# Fitting a minibinder to an ACT domain-containing protein

An exposed strand offers backbone hydrogen bonds that almost any sequence could supply. The chemical problem on this bacterial ACT domain-containing protein is to pair with such strands while also suiting the oily and charged side chains around them.

The target sequence: MVSLNSARTVEAHLSNTSQTAAPVSASTSPSTGRDDLPTFCYGVHGHVDPGLIPRVLEMVAKRGLVPTAFHAVQSHNAQQVPELTIDMQVDGLNPMTAEVMAEAMRQIPCVSDVYFSARRRSQ

The starting 91-residue minibinder: HYILETQTYNITFRNTADEQLLVFELNIIRIDTGEILHSASKKRKMKSGETFNVERSFEYDPDEGGYTLELKVYDVDKNGKRTLLLDQTQN

Modelled complex:
């Protein structure tokens, strides 16, 4: 076992708050979709690169899937640097595959932020 | 009907070393299944002594059991090699 004696290179302070939202209208039918795979919602943010959108779409396509929603916006940050933001929803992914896909997006050099959430599907 | 609750987390990071490129990863994991409900990552170059604050929220069904928060931070060297600097888990 190798120990790093001066490994205090990053500190983190975490605080949590829980808030009860107002009762959500249970407008939806009872969750009879317990057997369904969740919808995965991805967010990807990085600097503008012409290969980014194709690479993200290829990750979905090579798994035999088509996003159920896809939105990409080019913008500029406060320093006038061009940025690209992708929001995408995909059905048909199992959770393990969804994690692998997010990690592949994180490996893209122009990407600085990746998030995803599992969302219960409406029936 | 059911009630969704919102969990908000606020994390402040501080780089206590020389300037370095950091990758921050946060996962919200359902305890009973191990499935990731929410994941976020950010790559950021930080100066010595610099702080960086993150605030994010997610919705969860309190009747579906508990969640853990997993926080990992890596440095990335000039060759792209990652070294784990911080690994924290909180229920």

Every structure and outcome here is computed, not measured. Each design makes swaps in the parent, the best binder so far. Target residues are always marked as such; all others are the binder's.

## Design 1: N10D+T16S+A40S

Is N10D+T16S+A40S harmful or helpful?

Prediction: Very harmful, apparently.

In the parent, N10 pairs backbones with target S15, T16 hydrogen-bonds to the backbone of target R8 and T9, and A40 rests against target Y115. The variant cannot be placed reliably, and no single swap can be blamed.

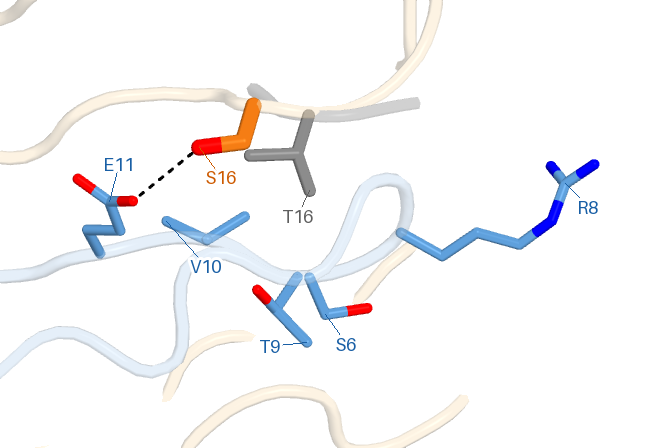
T16S beside target R8, T9 and E11, with the old side chain gray, the new one orange and target residues blue. The close-ups each come from a single predicted structure, whose polar contacts are dashed; the description keeps to bonds found in a majority of the models.

## Design 2: R14Y

Which binds more tightly, R14Y or the parent?

Prediction: Neither; they look equivalent, so the parent stays.

Tyrosine trades arginine's salt bridge with target E11 for packing against it. Their backbone hydrogen bond survives and may matter more than the charge.

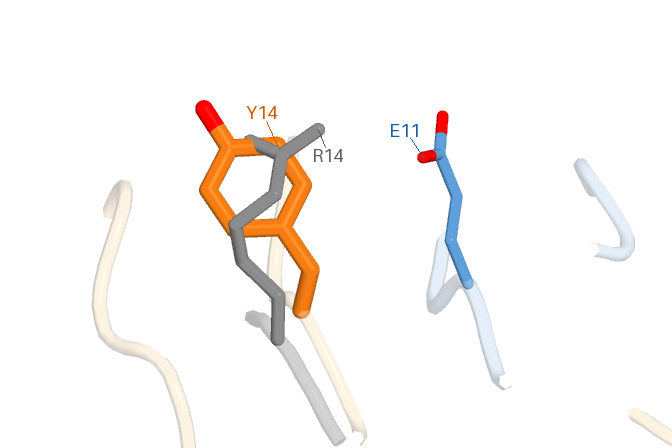
R14Y beside target E11.

## Design 3: Y9S+T12L+L86A

What does Y9S+T12L+L86A do to complex formation?

Prediction: Complex formation is disfavoured.

The parent's Y9 lies against target L14, T12 pairs with target H13, and L86 grazes target V10 and A12. Shrinking two large side chains may cost packing, but the variant's placement is too uncertain to tell.

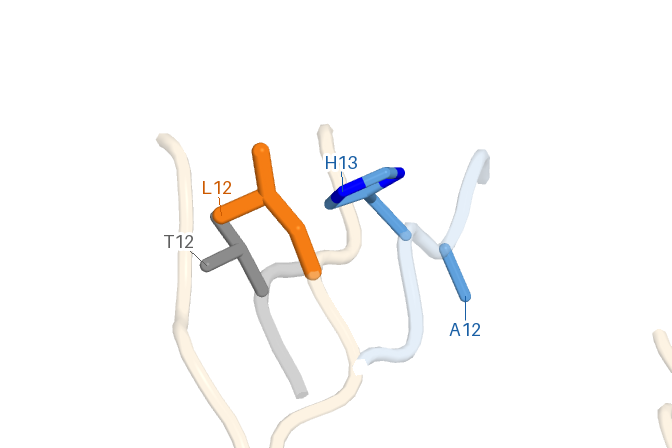
T12L, overlaid on the parent's pose, near target A12 and H13.

## Design 4: S41E

Does S41E favour or disfavour binding?

Prediction: It strongly disfavours binding.

S41 hydrogen-bonds to target R106 and pairs backbones with target V114. Glutamate might seem a natural partner for arginine, yet no dependable complex emerges. It may be too long for this spot, or repelled by target E103.

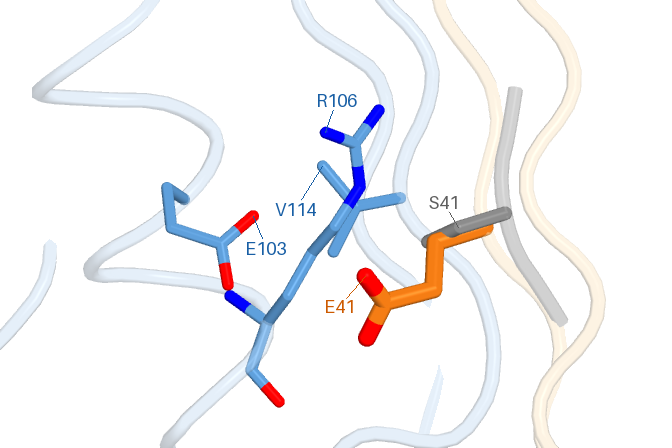
S41E, overlaid on the parent's pose, with target E103, R106 and V114.

## Design 5: S41E+L71H

Does S41E+L71H help or harm?

Prediction: It appears to harm.

The serine that bonds to target R106 is again replaced, while L71, which skims target A12, turns polar. With no trustworthy bound structure, histidine's contribution is unclear.

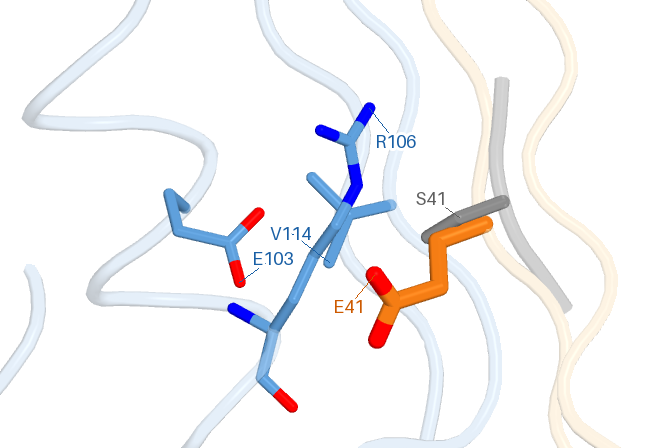
S41E from this pair of swaps, laid onto the parent's pose near target E103, R106 and V114.

## Design 6: R14G

Is R14G or the parent the tighter binder?

Prediction: They look about equal, and the parent is kept.

Glycine keeps the backbone bond to target E11 but loses the salt bridge, and H1 loses a hydrogen bond to target A26. As with tyrosine, the charge at position 14 seems dispensable.

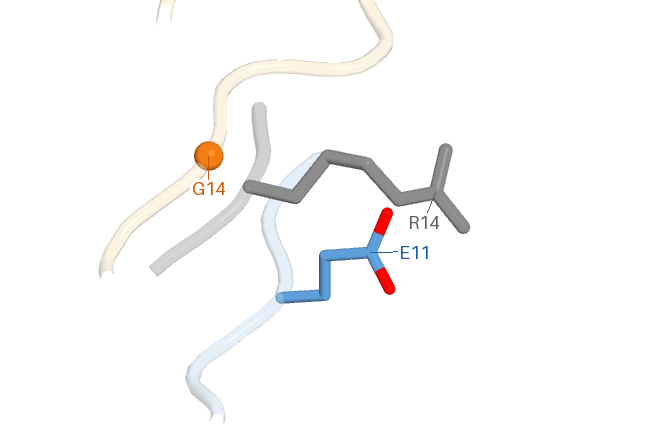
R14G next to target E11.

## Design 7: T6Q+R82H

How does T6Q+R82H affect complex formation?

Prediction: The complex becomes less favourable.

In the parent, T6 pairs with target Q19, and R82 only brushes target E103, R106 and Q107. Threonine generally suits strands, but the variant's position is unresolved and this design cannot separate the swaps.

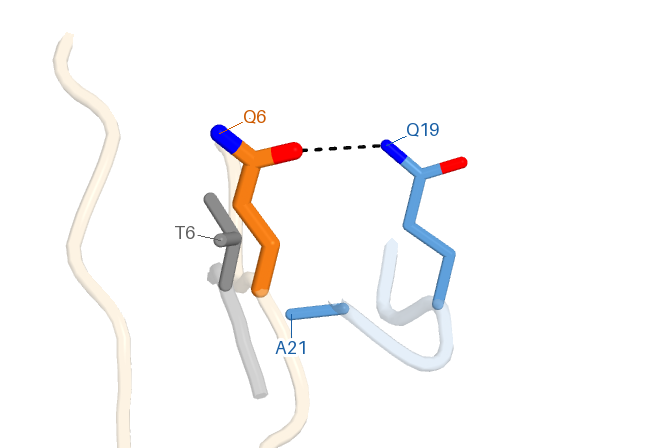
T6Q near target Q19 and A21.

## Design 8: K43R

Does K43R work for or against binding?

Prediction: It does neither, and is not kept.

Arginine preserves hydrogen bonds to the backbone of target V111 and S112 and reaches that of target P109, while losing packing on target S112. Either long, positive side chain seems to serve.

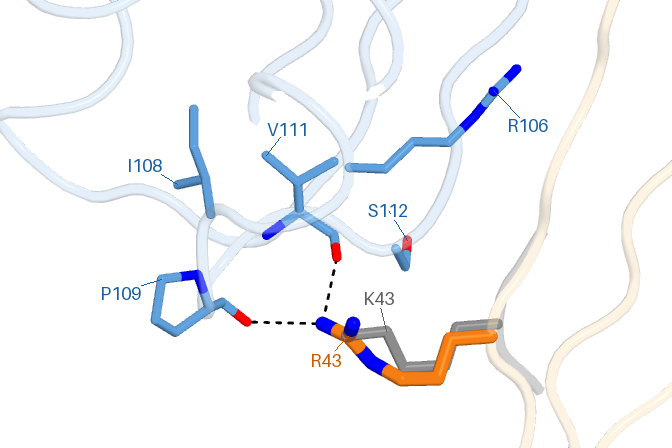
K43R among target P109, V111 and S112.

## Design 9: E35W+K43E

Is E35W+K43E helpful or harmful?

Prediction: Harmful, it seems.

The parent's E35 touches target P95, and K43 bonds to the backbone of target V111. The variant finds no convincing fit. Glutamate's side chain cannot donate hydrogen bonds to carbonyls as lysine and arginine do, though tryptophan's bulk could also be responsible.

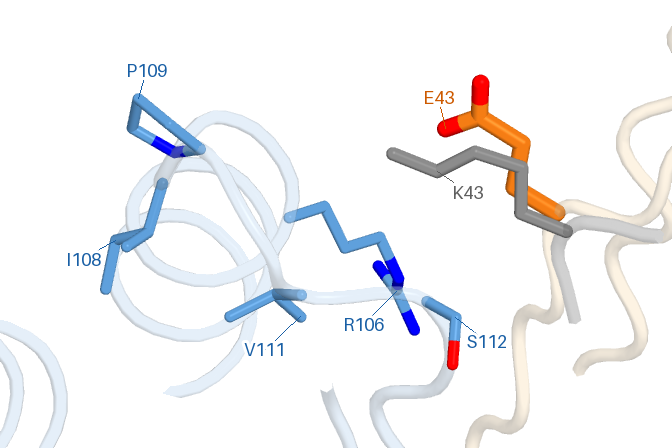
K43E near target P109, V111 and S112.

## Design 10: Q7G+L71Q

Which holds the target better, Q7G+L71Q or the parent?

Prediction: The parent does.

Q7 contacts target T17 and S18, and L71 lightly meets target A12; the variant's contacts are uncertain. Glycine may loosen the strand, and a polar residue at 71 may unsettle the fold.

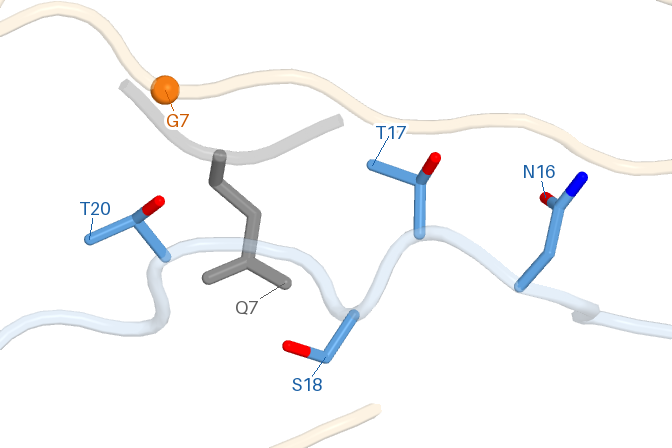
Q7G beside target T17 and S18.

## Design 11: I11A

What happens to complex formation with I11A?

Prediction: It is essentially unaffected, so the parent remains.

Alanine gives up most of isoleucine's contact with target L14. Elsewhere, E25 gains a salt bridge to target R106, among other shifts. Y9, L69 and Q90 also cover target L14, perhaps making the loss tolerable.

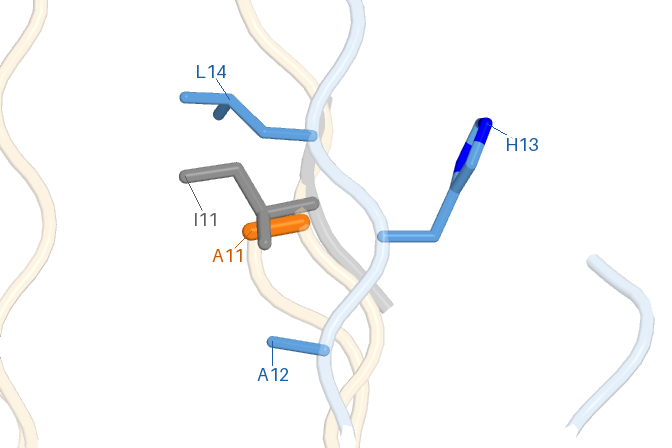
I11A with target A12, H13 and L14.

## Design 12: R14V+H38F+D61Q

Does R14V+H38F+D61Q favour or disfavour binding?

Prediction: It disfavours binding.

V14 loses the salt bridge to target E11, F38 replaces a hydrogen bond to target S117 with packing, and position 61 stays marginal. R56 also leaves target Y115. Earlier tolerance at 14 casts suspicion on H38F, without isolating it.

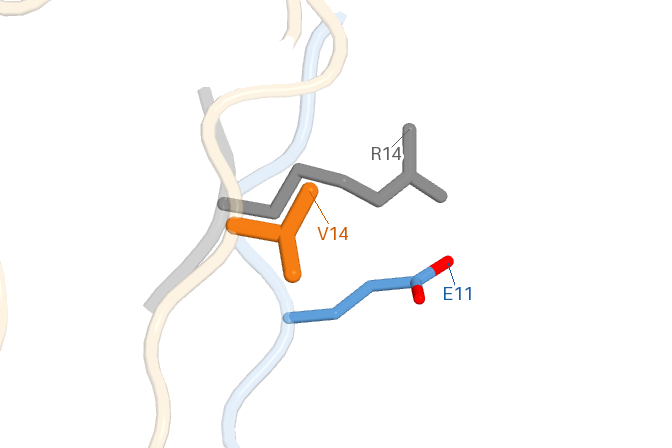
R14V beside target E11.

## Design 13: R82H

Is R82H alone harmful or helpful?

Prediction: Harmful in this parent, apparently.

R82 sits at the fringe of target E103, R106 and Q107, and the histidine variant has no reliable docking position. Such faint contacts do not explain the loss.

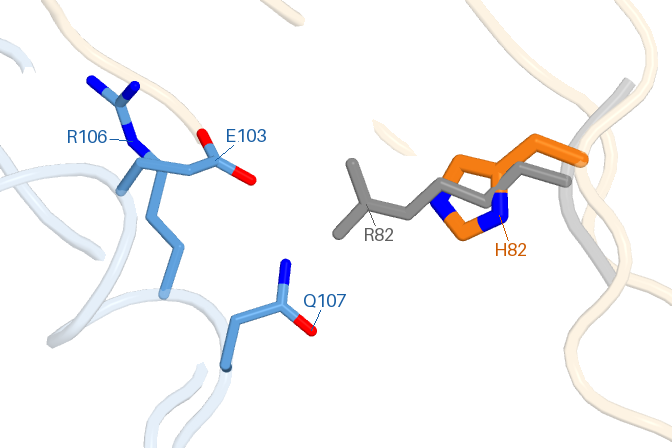
R82H near target E103, R106 and Q107.

## Design 14: L37E

Which binds more tightly, L37E or the parent?

Prediction: The L37E variant, which replaces the starting design as parent.

Glutamate keeps the backbone pairing with target A118 and adds a salt bridge to target R120. E35 now bridges to that arginine too, while E64 lets go. Gathering negative charge here plausibly anchors the strand's end.

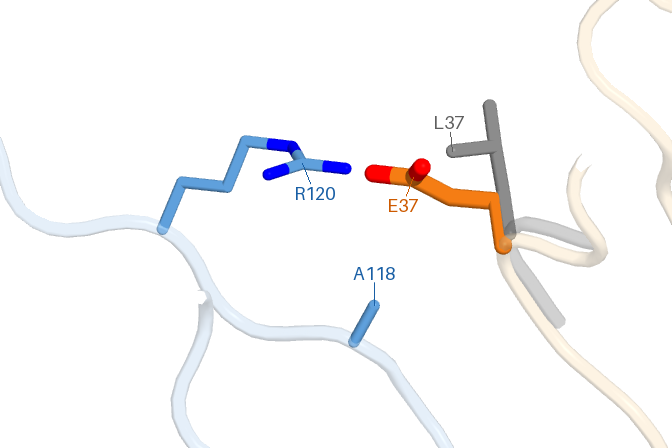
L37E with target A118 and R120.

## Design 15: V23L

How does V23L change complex formation?

Prediction: Complex formation is favoured, and V23L carries forward.

Neither valine nor leucine touches the target consistently, but K43 gains a hydrogen bond to the backbone of target R106. The larger side chain may adjust the binder's internal packing, though the contacts cannot establish that.

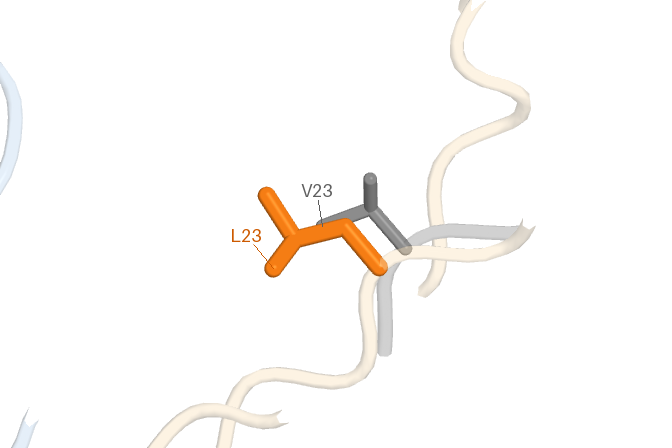
V23L, with no target residue close enough to draw.

## Design 16: I36V+R82H

Does I36V+R82H work for or against binding?

Prediction: It favours binding, and both swaps join the parent.

V36 sits against target E99 and F116, as isoleucine does. R82, which in this parent forms a salt bridge with target E103, becomes a histidine that hydrogen-bonds to it and leans on target Q107. The changed surroundings may explain why R82H fares differently than in design 13.

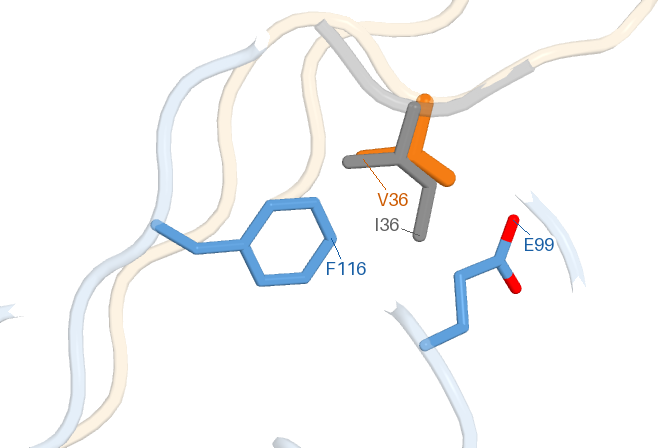
I36V against target E99 and F116.

## Design 17: H82R

Is H82R harmful or helpful?

Prediction: Harmful, apparently, so histidine stays.

Arginine restores the salt bridge to target E103 but loses the packing on target Q107. This reversal isolates position 82: in the present background, the compact ring seems to fit the target's helix better than a long, charged chain.

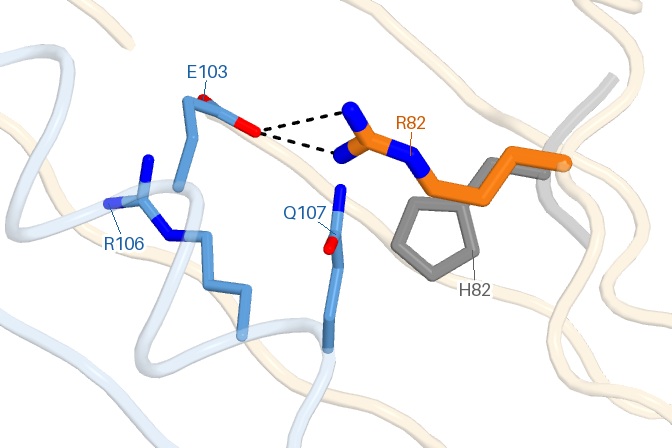
H82R facing target E103, R106 and Q107.

## Design 18: A17M+E25I+D87K

Is A17M+E25I+D87K or the parent the tighter binder?

Prediction: The variant, and all three swaps are kept.

M17 makes fuller contact with target T9. I25 still lies against target R106, giving up a salt bridge to it but removing a negative charge near target E103. Position 87 has no lasting contact either way. H82 gains a hydrogen bond to target Q107, while L22 leaves target V10. Added packing and reduced repulsion may both contribute.

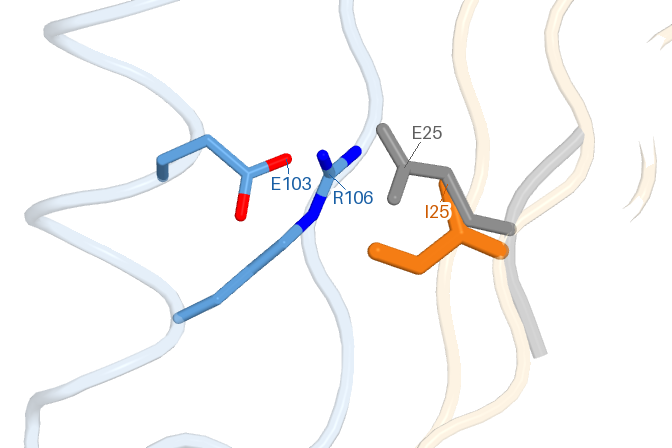
E25I beside target E103 and R106.

## What this target wants

The best design overall: HYILETQTYNITFRNTMDEQLLLFILNIIRIDTGEVEHSASKKRKMKSGETFNVERSFEYDPDEGGYTLELKVYDVDKNGKHTLLLKQTQN

It carries A17M+V23L+E25I+I36V+L37E+R82H+D87K and is predicted to bind far better than the start, with a confidently modelled interface.

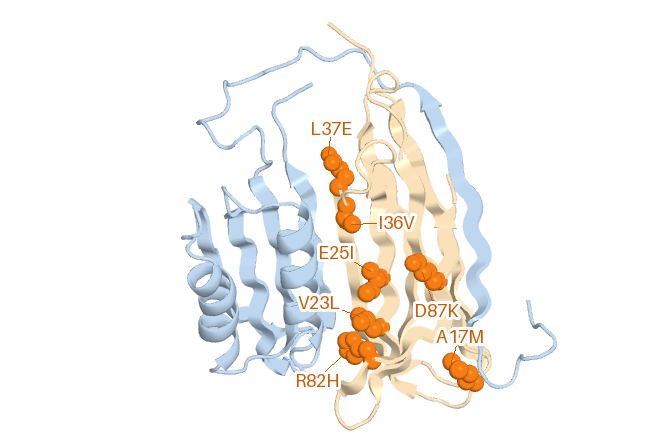
The final complex, with the target pale blue, the binder pale orange and side chains that differ from the start as orange spheres.

The predictions favour a binder that pairs backbones along two stretches: positions 6 to 14 with target E11 to Q19, and 37 to 43 with target S112 to A118. Hydrophobic side chains cover target V10, L14 and F116, although positions 11 and 14 each tolerate trimming.

Around that frame, they favour an acid at 37 for target R120, a small hydrogen-bonding serine at 41 for target R106, and lysine or arginine at 43 for the target's backbone. Leucine is preferred at 23, and histidine at 82 only in the later background. A nonpolar 25 and a larger 17 have support only as part of a group.

The clearest thing to avoid is glutamate at 41. An acid at 43, a polar residue at 71 and phenylalanine at 38 also deserve caution, though each appears only alongside other swaps.